# Mutating a minibinder against ZapA

The target was cell division protein ZapA from Nitrospinaceae.

Target sequence: MSQSSKIKIFGKTYTVKTPSGDIDPQELAEYVDNKMQELSTGSAKLSTLDLGVLTALNLAHELALVRQELATLKEDQESRQEEINQRVSSLVSQVKTGLA

Starting binder sequence: PSSRERIERAYRRGKRLAAPWFDDDDDDDDGESAEDRDFLFMFLSAVAFFTEVIEQGLDIPEALRIFLELWRRDRAQ

This is the structural model for those sequences.
Amino acid sequence: MSQSSKIKIFGKTYTVKTPSGDIDPQELAEYVDNKMQELSTGSAKLSTLDLGVLTALNLAHELALVRQELATLKEDQESRQEEINQRVSSLVSQVKTGLA
Amino acid sequence: PSSRERIERAYRRGKRLAAPWFDDDDDDDDGESAEDRDFLFMFLSAVAFFTEVIEQGLDIPEALRIFLELWRRDRAQ
């Protein structure tokens, strides 16, 4: 069930439908608005299109960094699990050989 | 497929991902201009597009150029 919400980004109001009720659209709008404000502050006047595209690229890069960190953590977890599995297998083998 | 072809697929997918945020039957926009609605659609499409560009390791300056080319083409229709 989708819900319609009014959000405000960079001084403009939009009506959007969110696919889930678990995410607060107001928090999403505030985050995007803050990013756009930051990008607009230190530069000569950017067109709204240019500002939007640069904000979108900035968000995509941020997501890529988070995904890279997540992948690294997942790899570390898999490596630790593989090491544990190998130690267990070695211990089992030692027990079997020692009983013989 | 060529680099451009992969970028064009990412562009089309990004627009497809952005579309569900908008109601197809909502023709009466309270305090919202057609220009403002087009901007938000462009923005959401661009986020999805660049996310895929980065994940595929595609050239970002080339992808940016193609995005703007395709977006301007679509608005001219």
């Amino acid at each position: 069930m989708s819900q319609s919400s009014k959000i405000k980004i960079f001084g403009k109001t939009y009506t959007v439908k969110t696919p889930s009720g678990d995410i607060d659209p107001q928090e999403l709008a505030e985050y995007v608005d803050n990013k756009m404000q930051e990008l607009s502050t230190g530069s000569a006047k950017l067109s709204t299109l240019d500002l939007g595209v640069l904000t979108a690229l900035n968000l995509a890069h941020e997501l890529a960094l988070v995904r890279q960190e997540l992948a690294t953590l997942k790899e570390d977890q898999e490596s630790r699990q593989e090491e544990i599995n190998q130690r267990v297998s070695s211990l089992v083998s030692q027990v079997k050989t020692g009983l013989a | 497929p060529s680099s451009r072809e992969r970028i064009e697929r990412a562009y089309r997918r990004g627009k497809r991902l952005a579309a569900p945020w908008f109601d197809d039957d909502d023709d009466d926009d309270d305090g919202e201009s057609a220009e403002d609605r087009d901007f938000l659609f462009m923005f959401l499409s661009a986020v999805a597009f660049f996310t895929e560009v980065i994940e595929q390791g595609l050239d970002i300056p080339e992808a940016l150029r193609i995005f703007l080319e395709l977006w301007r083409r679509d608005r001219a229709q």

All structures and outcomes described here were computed predictions, and binding was never measured.

## Trial 1: F43Y/F50L/E55N/L68Q

F43Y/F50L/E55N/L68Q ranked far worse than the starting design and could not be placed reliably on ZapA. Binder F43 had rested against target V32, G52, T55, A56 and L59, and binder F50 against target V53, A56 and L57. An added hydroxyl and a smaller side chain may have suited this largely nonpolar surface poorly. E55N also removed the charge that paired with target R67, while L68Q made the partner of target L49 polar.

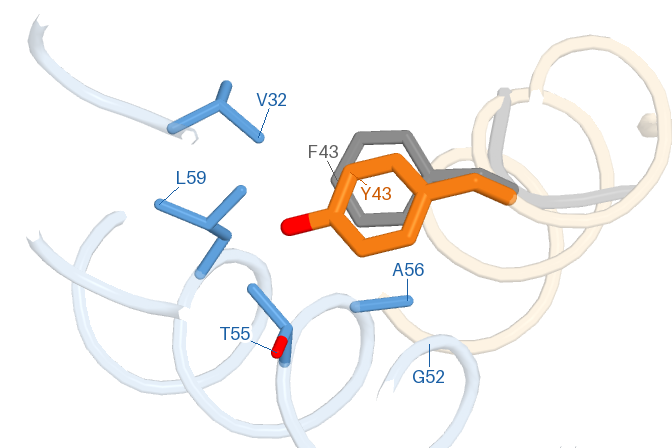
F43Y overlaid on the parent's pose, with the old side chain gray, the new one orange and target V32, G52, T55, A56 and L59 blue. Only one of the repeated predictions is pictured each time, with dashes for its possible hydrogen bonds; the text follows the consensus of the predictions, so the two can differ.

## Trial 2: W21I

W21I left the ranking about level and was not kept. Isoleucine gave up tryptophan's contact with target T18 but retained both the packing against target V16 and the hydrogen bond to target K17. That bond joined the two backbones, which may explain why the ring was dispensable.

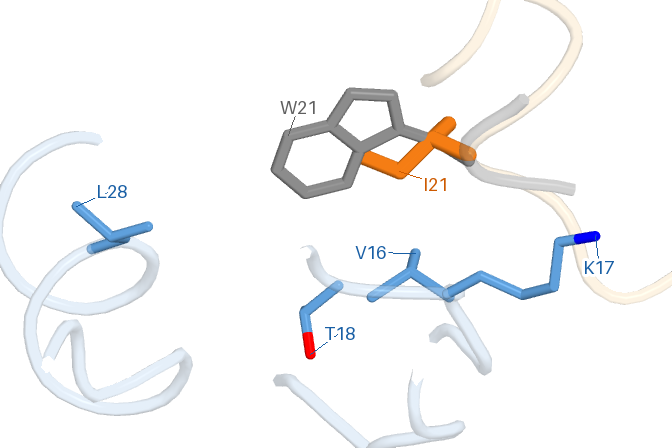
W21I beside target V16, K17, T18 and L28.

## Trial 3: F22Y/F39W/M42K/E55D

F22Y/F39W/M42K/E55D was a poorer predicted binder. The larger binder W39 reached additional target residues, I9, Y14 and L49, and binder D55 preserved the salt bridge to target R67. However, M42K put a charge against nonpolar target L49 and V53, and binder F50 lost target V53 and A56. These costs may have outweighed the tryptophan's reach.

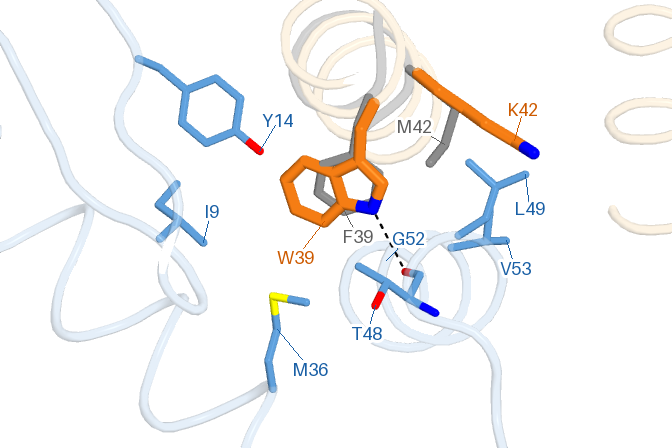
F39W and M42K among target I9, Y14, M36, T48, L49, G52 and V53.

## Trial 4: A46L

A46L ranked better and became the parent sequence. The alanine, in binder helix 2, had only grazed target A56, whereas leucine settled against both V53 and A56 of the target. It probably filled spare hydrophobic space between the helices. Binder V47 also gained target L59, although binder F39 and M42 lost some packing.

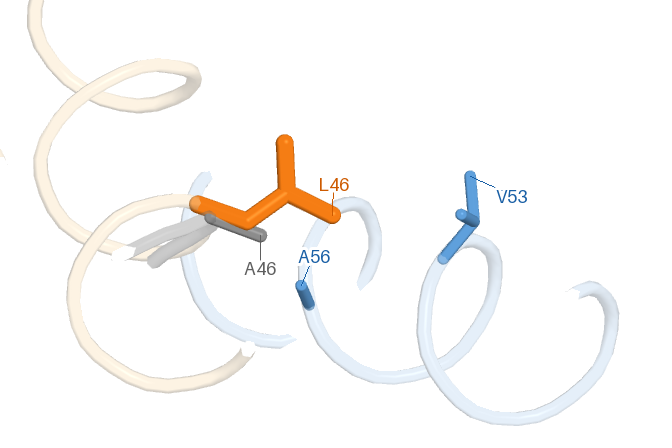
A46L facing target V53 and A56.

## Trial 5: E32D/L64F/D74M

With E32D/L64F/D74M the ranking hardly moved, so the parent sequence stood. In the binder's loop, D32 reproduced glutamate's packing against target Y14 and hydrogen bonding to target T15. Binder F64 met target V53 as leucine had, and position 74 made no lasting contact either way.

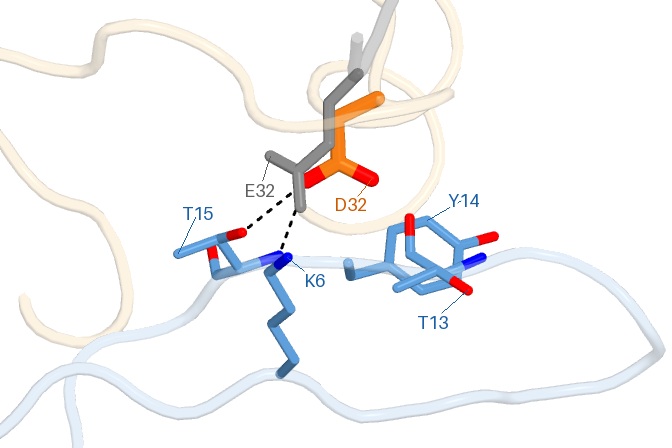
E32D near target K6, T13, Y14 and T15.

## Trial 6: M42Y/F50R/E55M

M42Y/F50R/E55M was a far poorer predicted binder, with no dependable placement. F50R introduced a charge where the ring had covered target V53, A56 and L57, and E55M removed the acidic partner of target R67. Either could have hurt, as could the bulkier binder Y42 beside target L49.

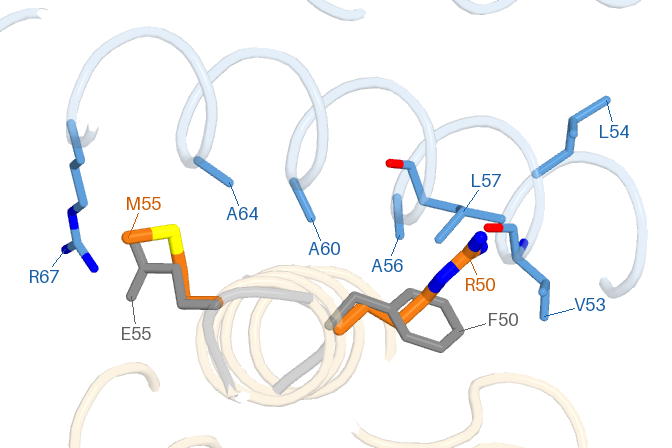
F50R and E55M overlaid on the parent's pose, near target V53, A56, L57, A64 and R67.

## Trial 7: F39S

On its own, F39S ranked worse. The phenylalanine in binder helix 2 had leaned on target T48, while serine made no consistent contact. The small polar side chain was probably too short to reach the target.

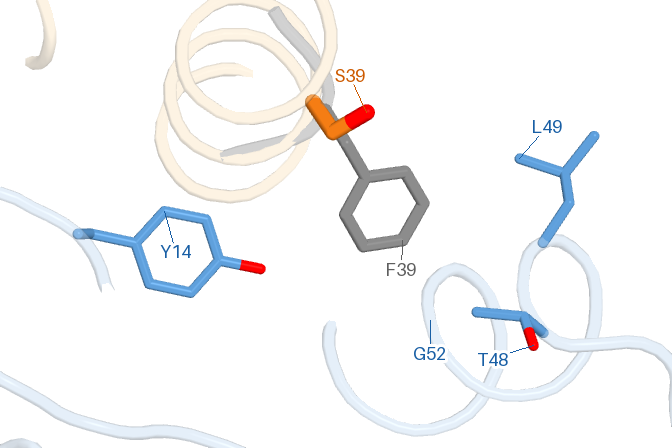
F39S with target Y14, T48, L49 and G52.

## Trial 8: D26A/E32Q/L40M/F50I

D26A/E32Q/L40M/F50I ranked far worse, and its position on ZapA was uncertain. A branched isoleucine may have covered target V53, A56 and L57 less well than the flat ring of binder F50. Binder E32 and L40 had both touched target Y14, however, so the cause could have been shared.

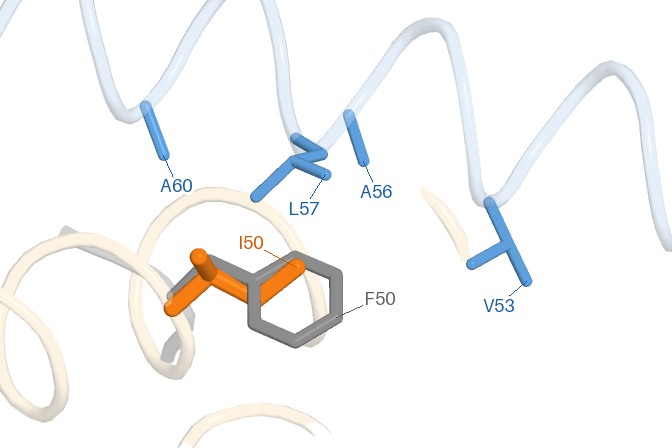
F50I beside target V53, A56, L57 and A60.

## Trial 9: D28E/F43Y/V47I/I60L

D28E/F43Y/V47I/I60L made a much poorer predicted binder that lacked a reliable pose. Binder F43 and V47 had both lain against target A56 and L59, where an extra hydroxyl or methyl group may have crowded the fit. The other mutations altered partners of target T15 and L57, and none was isolated.

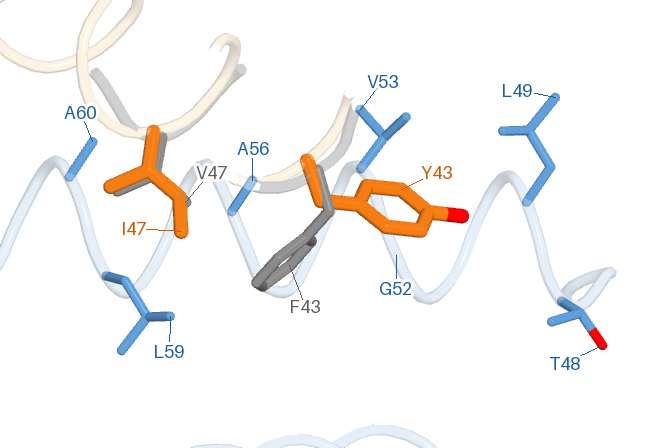
F43Y and V47I near target G52, V53, A56, L59 and A60.

## Trial 10: W21Y/D28N/F43W/E55Q

The ranking was far worse for W21Y/D28N/F43W/E55Q, and no trustworthy complex emerged. Binder F43 had fitted over the small target residues G52 and A56, in a space perhaps too tight for tryptophan. Neutralizing binder E55, the partner of target R67, may have contributed.

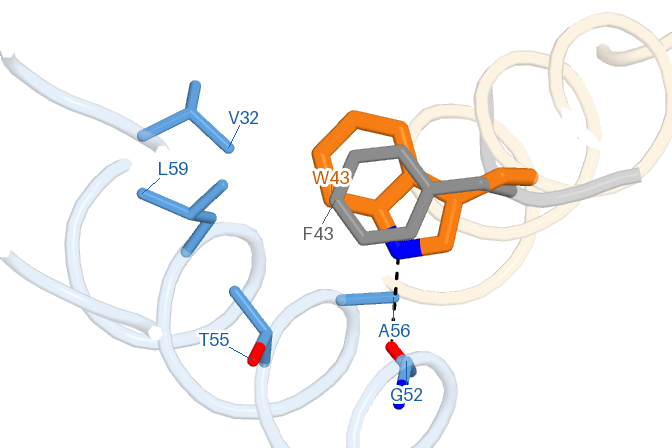
F43W among target V32, G52, T55, A56 and L59.

## Trial 11: F50L

F50L alone ranked far worse. Leucine still touched target A56 and L57 but no longer reached target V53. Binder I60 also lost target L57, and binder E32 lost its packing against target Y14. Hydrophobicity was apparently insufficient at position 50 without the ring's size and shape.

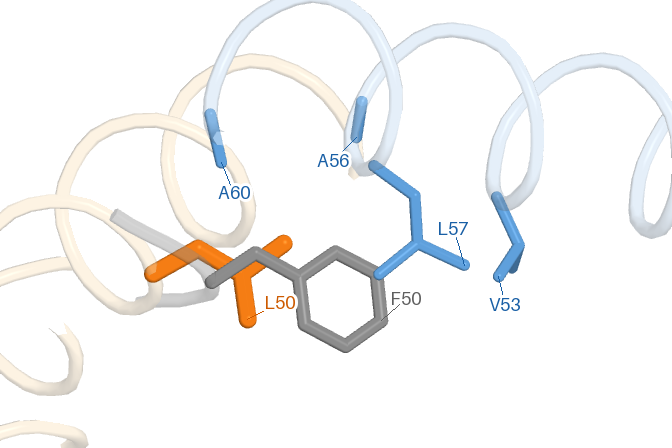
F50L facing target V53, A56, L57 and A60.

## Trial 12: P20L/D27E/A48P/T51S

P20L/D27E/A48P/T51S was a better predicted binder, and all four mutations joined the parent sequence. T51S exchanged packing against target A60 and L63 for a hydrogen bond to target R67. Binder L20 only brushed target K17, and binder E27 and P48 had no stable contacts. Proline can bend a helix, which might explain why binder F39 regained target G52 while binder I54 lost target H61 and A64. No single mutation could be credited.

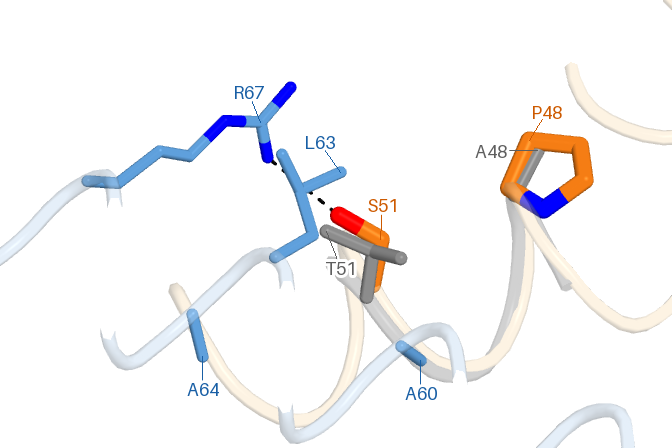
T51S and A48P with target A60, L63, A64 and R67.

## Trial 13: S3A/E32V/E52D

S3A/E32V/E52D ranked worse than the new parent sequence. Binder V32 stayed against target Y14 but lost glutamate's hydrogen bonds to target T15. New bonds from binder D30 and D36 to the backbone of that target strand apparently did not compensate. Binder positions 3 and 52 made no lasting contacts, though indirect effects were possible.

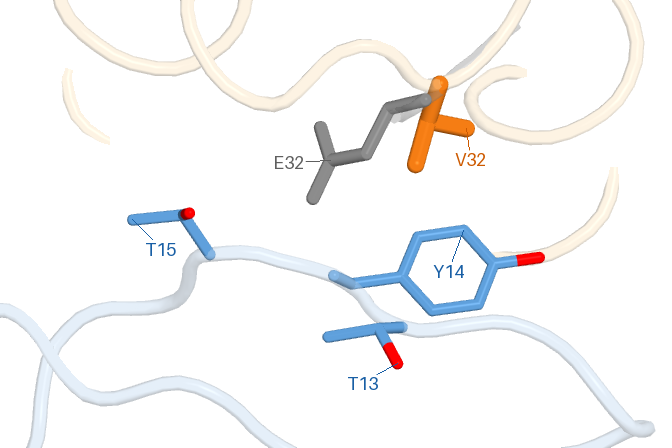
E32V beside target T13, Y14 and T15.

## Trial 14: D24E/D30E/E32V

D24E/D30E/E32V ranked better and was carried forward. Binder V32 again kept only target Y14, and neither new glutamate engaged ZapA steadily. Elsewhere in the loop, binder F22 gained packing against target V16, binder D26 a hydrogen bond to target S4, and binder D29 a salt bridge to target K6. Since E32V also appeared in the previous trial, the gain probably depended on how the surrounding loop settled.

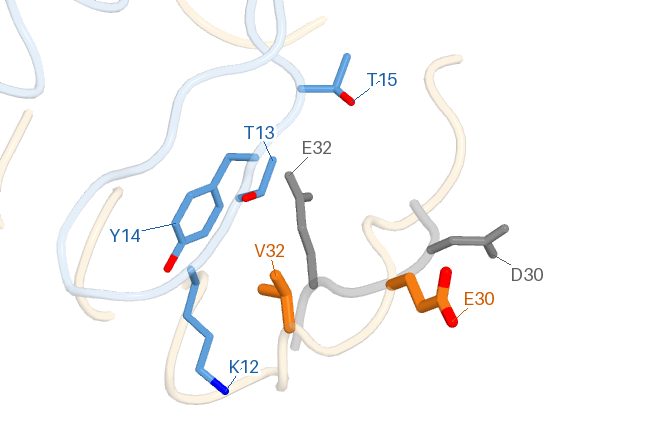
E32V and D30E along target K12, T13, Y14 and T15.

## Trial 15: F22W/D23W/D26Q

F22W/D23W/D26Q gave a far poorer predicted binder. Binder W23 reached target V16, but binder W22 lost it, and D26Q abolished the hydrogen bond to target S4. Binder D29 and G31 also lost contacts along the target strand, suggesting that the loop had shifted. A new salt bridge from binder E27 to target K6 did not rescue the design.

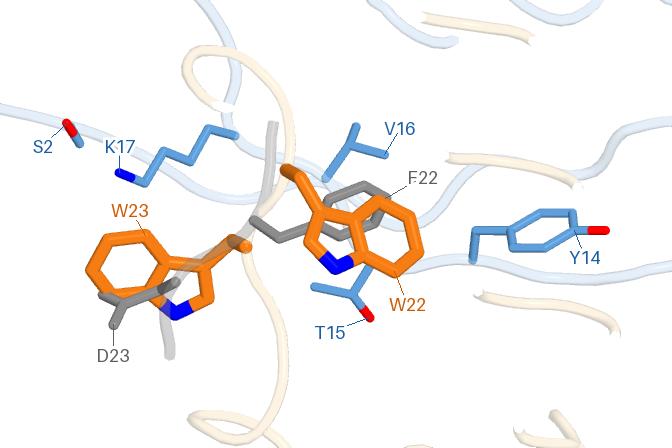
D23W and F22W near target S2, Y14, T15, V16 and K17.

## Trial 16: F39I/M42Y/F50L/S51G

F39I/M42Y/F50L/S51G ranked far worse, leaving the pose unresolved. F50L had already been damaging alone. F39I also removed a ring from target F10, T48 and G52, and S51G removed the hydroxyl beside target R67, so several losses may have combined.

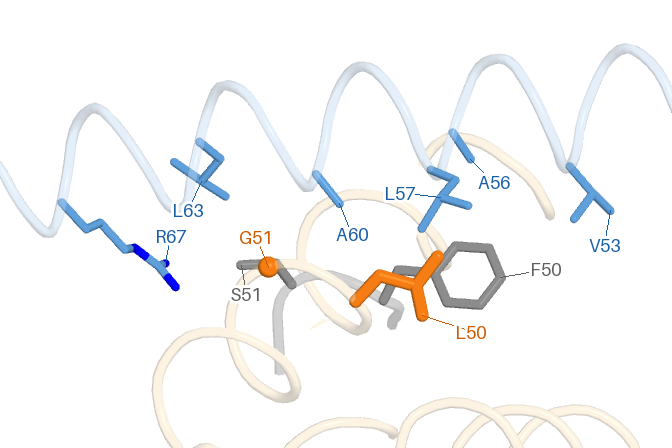
F50L and S51G with target V53, A56, L57, A60, L63 and R67.

## Trial 17: V32D/F43V/F50Y

The binder carrying V32D/F43V/F50Y ranked far worse and had no convincing placement. Valine at binder position 43 was probably too small to span target F10, V32, G52, T55 and A56. F50Y added a hydroxyl at a nonpolar patch, but the effects could not be separated.

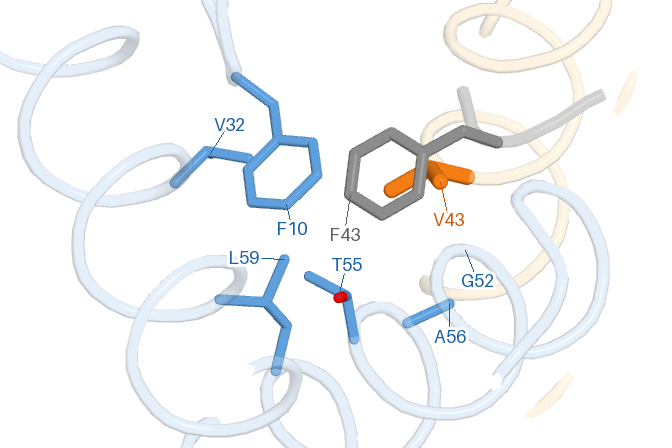
F43V among target F10, V32, G52, T55, A56 and L59.

## Trial 18: L20A

L20A ranked about the same as the parent sequence and was not adopted. Both side chains, in binder helix 1, merely skimmed target K17, so leucine's bulk appeared to add little.

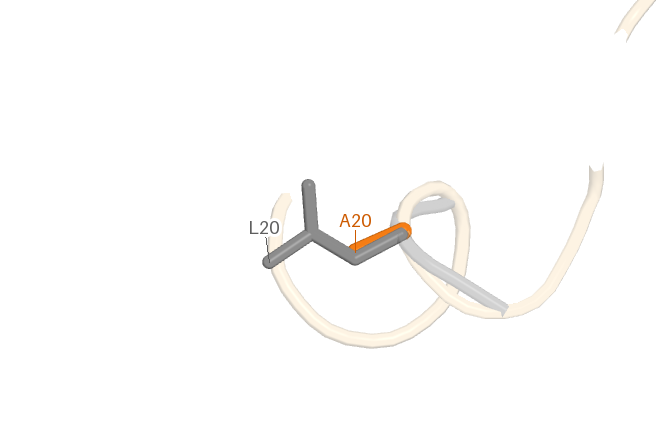
L20A, with no target residue near enough to be drawn.

## Trial 19: D29P/D36E/F39S/F50D

D29P/D36E/F39S/F50D was a much poorer predicted binder and could not be positioned with confidence. F50D brought a charge to the patch of target V53, A56 and L57, and F39S removed another ring. D29P eliminated the acid paired with target K6, while D36E lengthened the one paired with target K12. Both helix packing and loop contacts plausibly suffered.

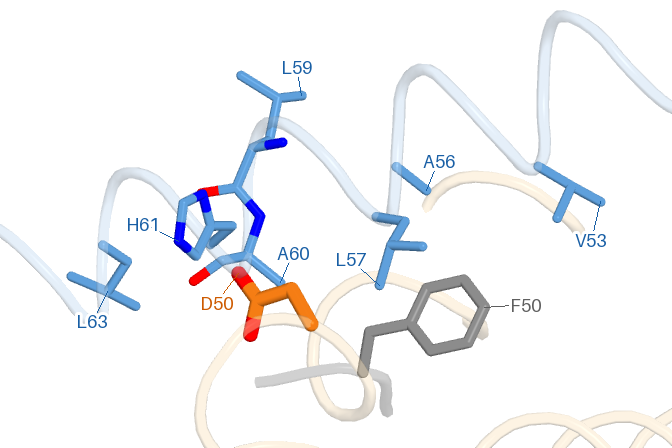
F50D overlaid on the parent's pose, near target V53, A56, L57 and A60.

## The best design and what ZapA favored

The best design came from trial 14. It carried P20L/D24E/D27E/D30E/E32V/A46L/A48P/T51S, ranked far better than the start and had a confidently predicted interface.

Final binder sequence: PSSRERIERAYRRGKRLAALWFDEDDEDDEGVSAEDRDFLFMFLSLVPFFSEVIEQGLDIPEALRIFLELWRRDRAQ

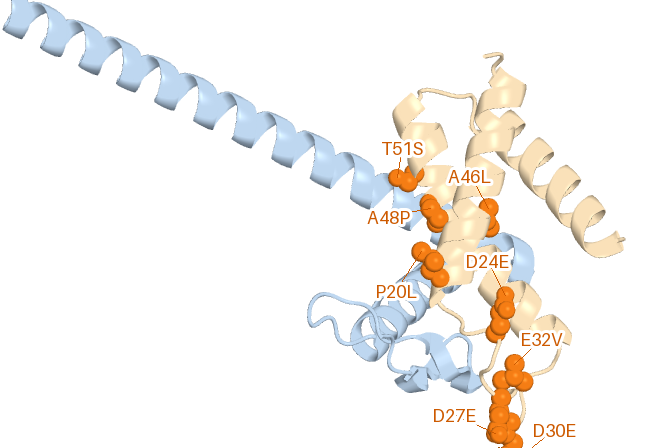
The whole final complex, with the target pale blue, the binder pale orange and side chains that differ from the start as orange spheres.

The predictions favored a hydrophobic face on binder helix 2, built around F39, F43, L46, V47 and F50 and laid along the target helix from T48 to L59. Single mutations supported phenylalanine over serine at 39, leucine over alanine at 46 and, most strongly, phenylalanine over leucine at 50. Every design replacing binder F43 or F50 ranked far worse, although F43 was never changed alone.

Around that face, the favored designs were more polar. Binder S51 and E55 met target R67, while binder D26, D29 and D36 engaged target S4, K6 and K12, respectively. Binder positions 20 and 21 tolerated the smaller nonpolar side chains tried singly. The predictions argued against resizing the central phenylalanines, adding charge or hydroxyls to the hydrophobic face, and combining bulky loop residues with the loss of binder D26.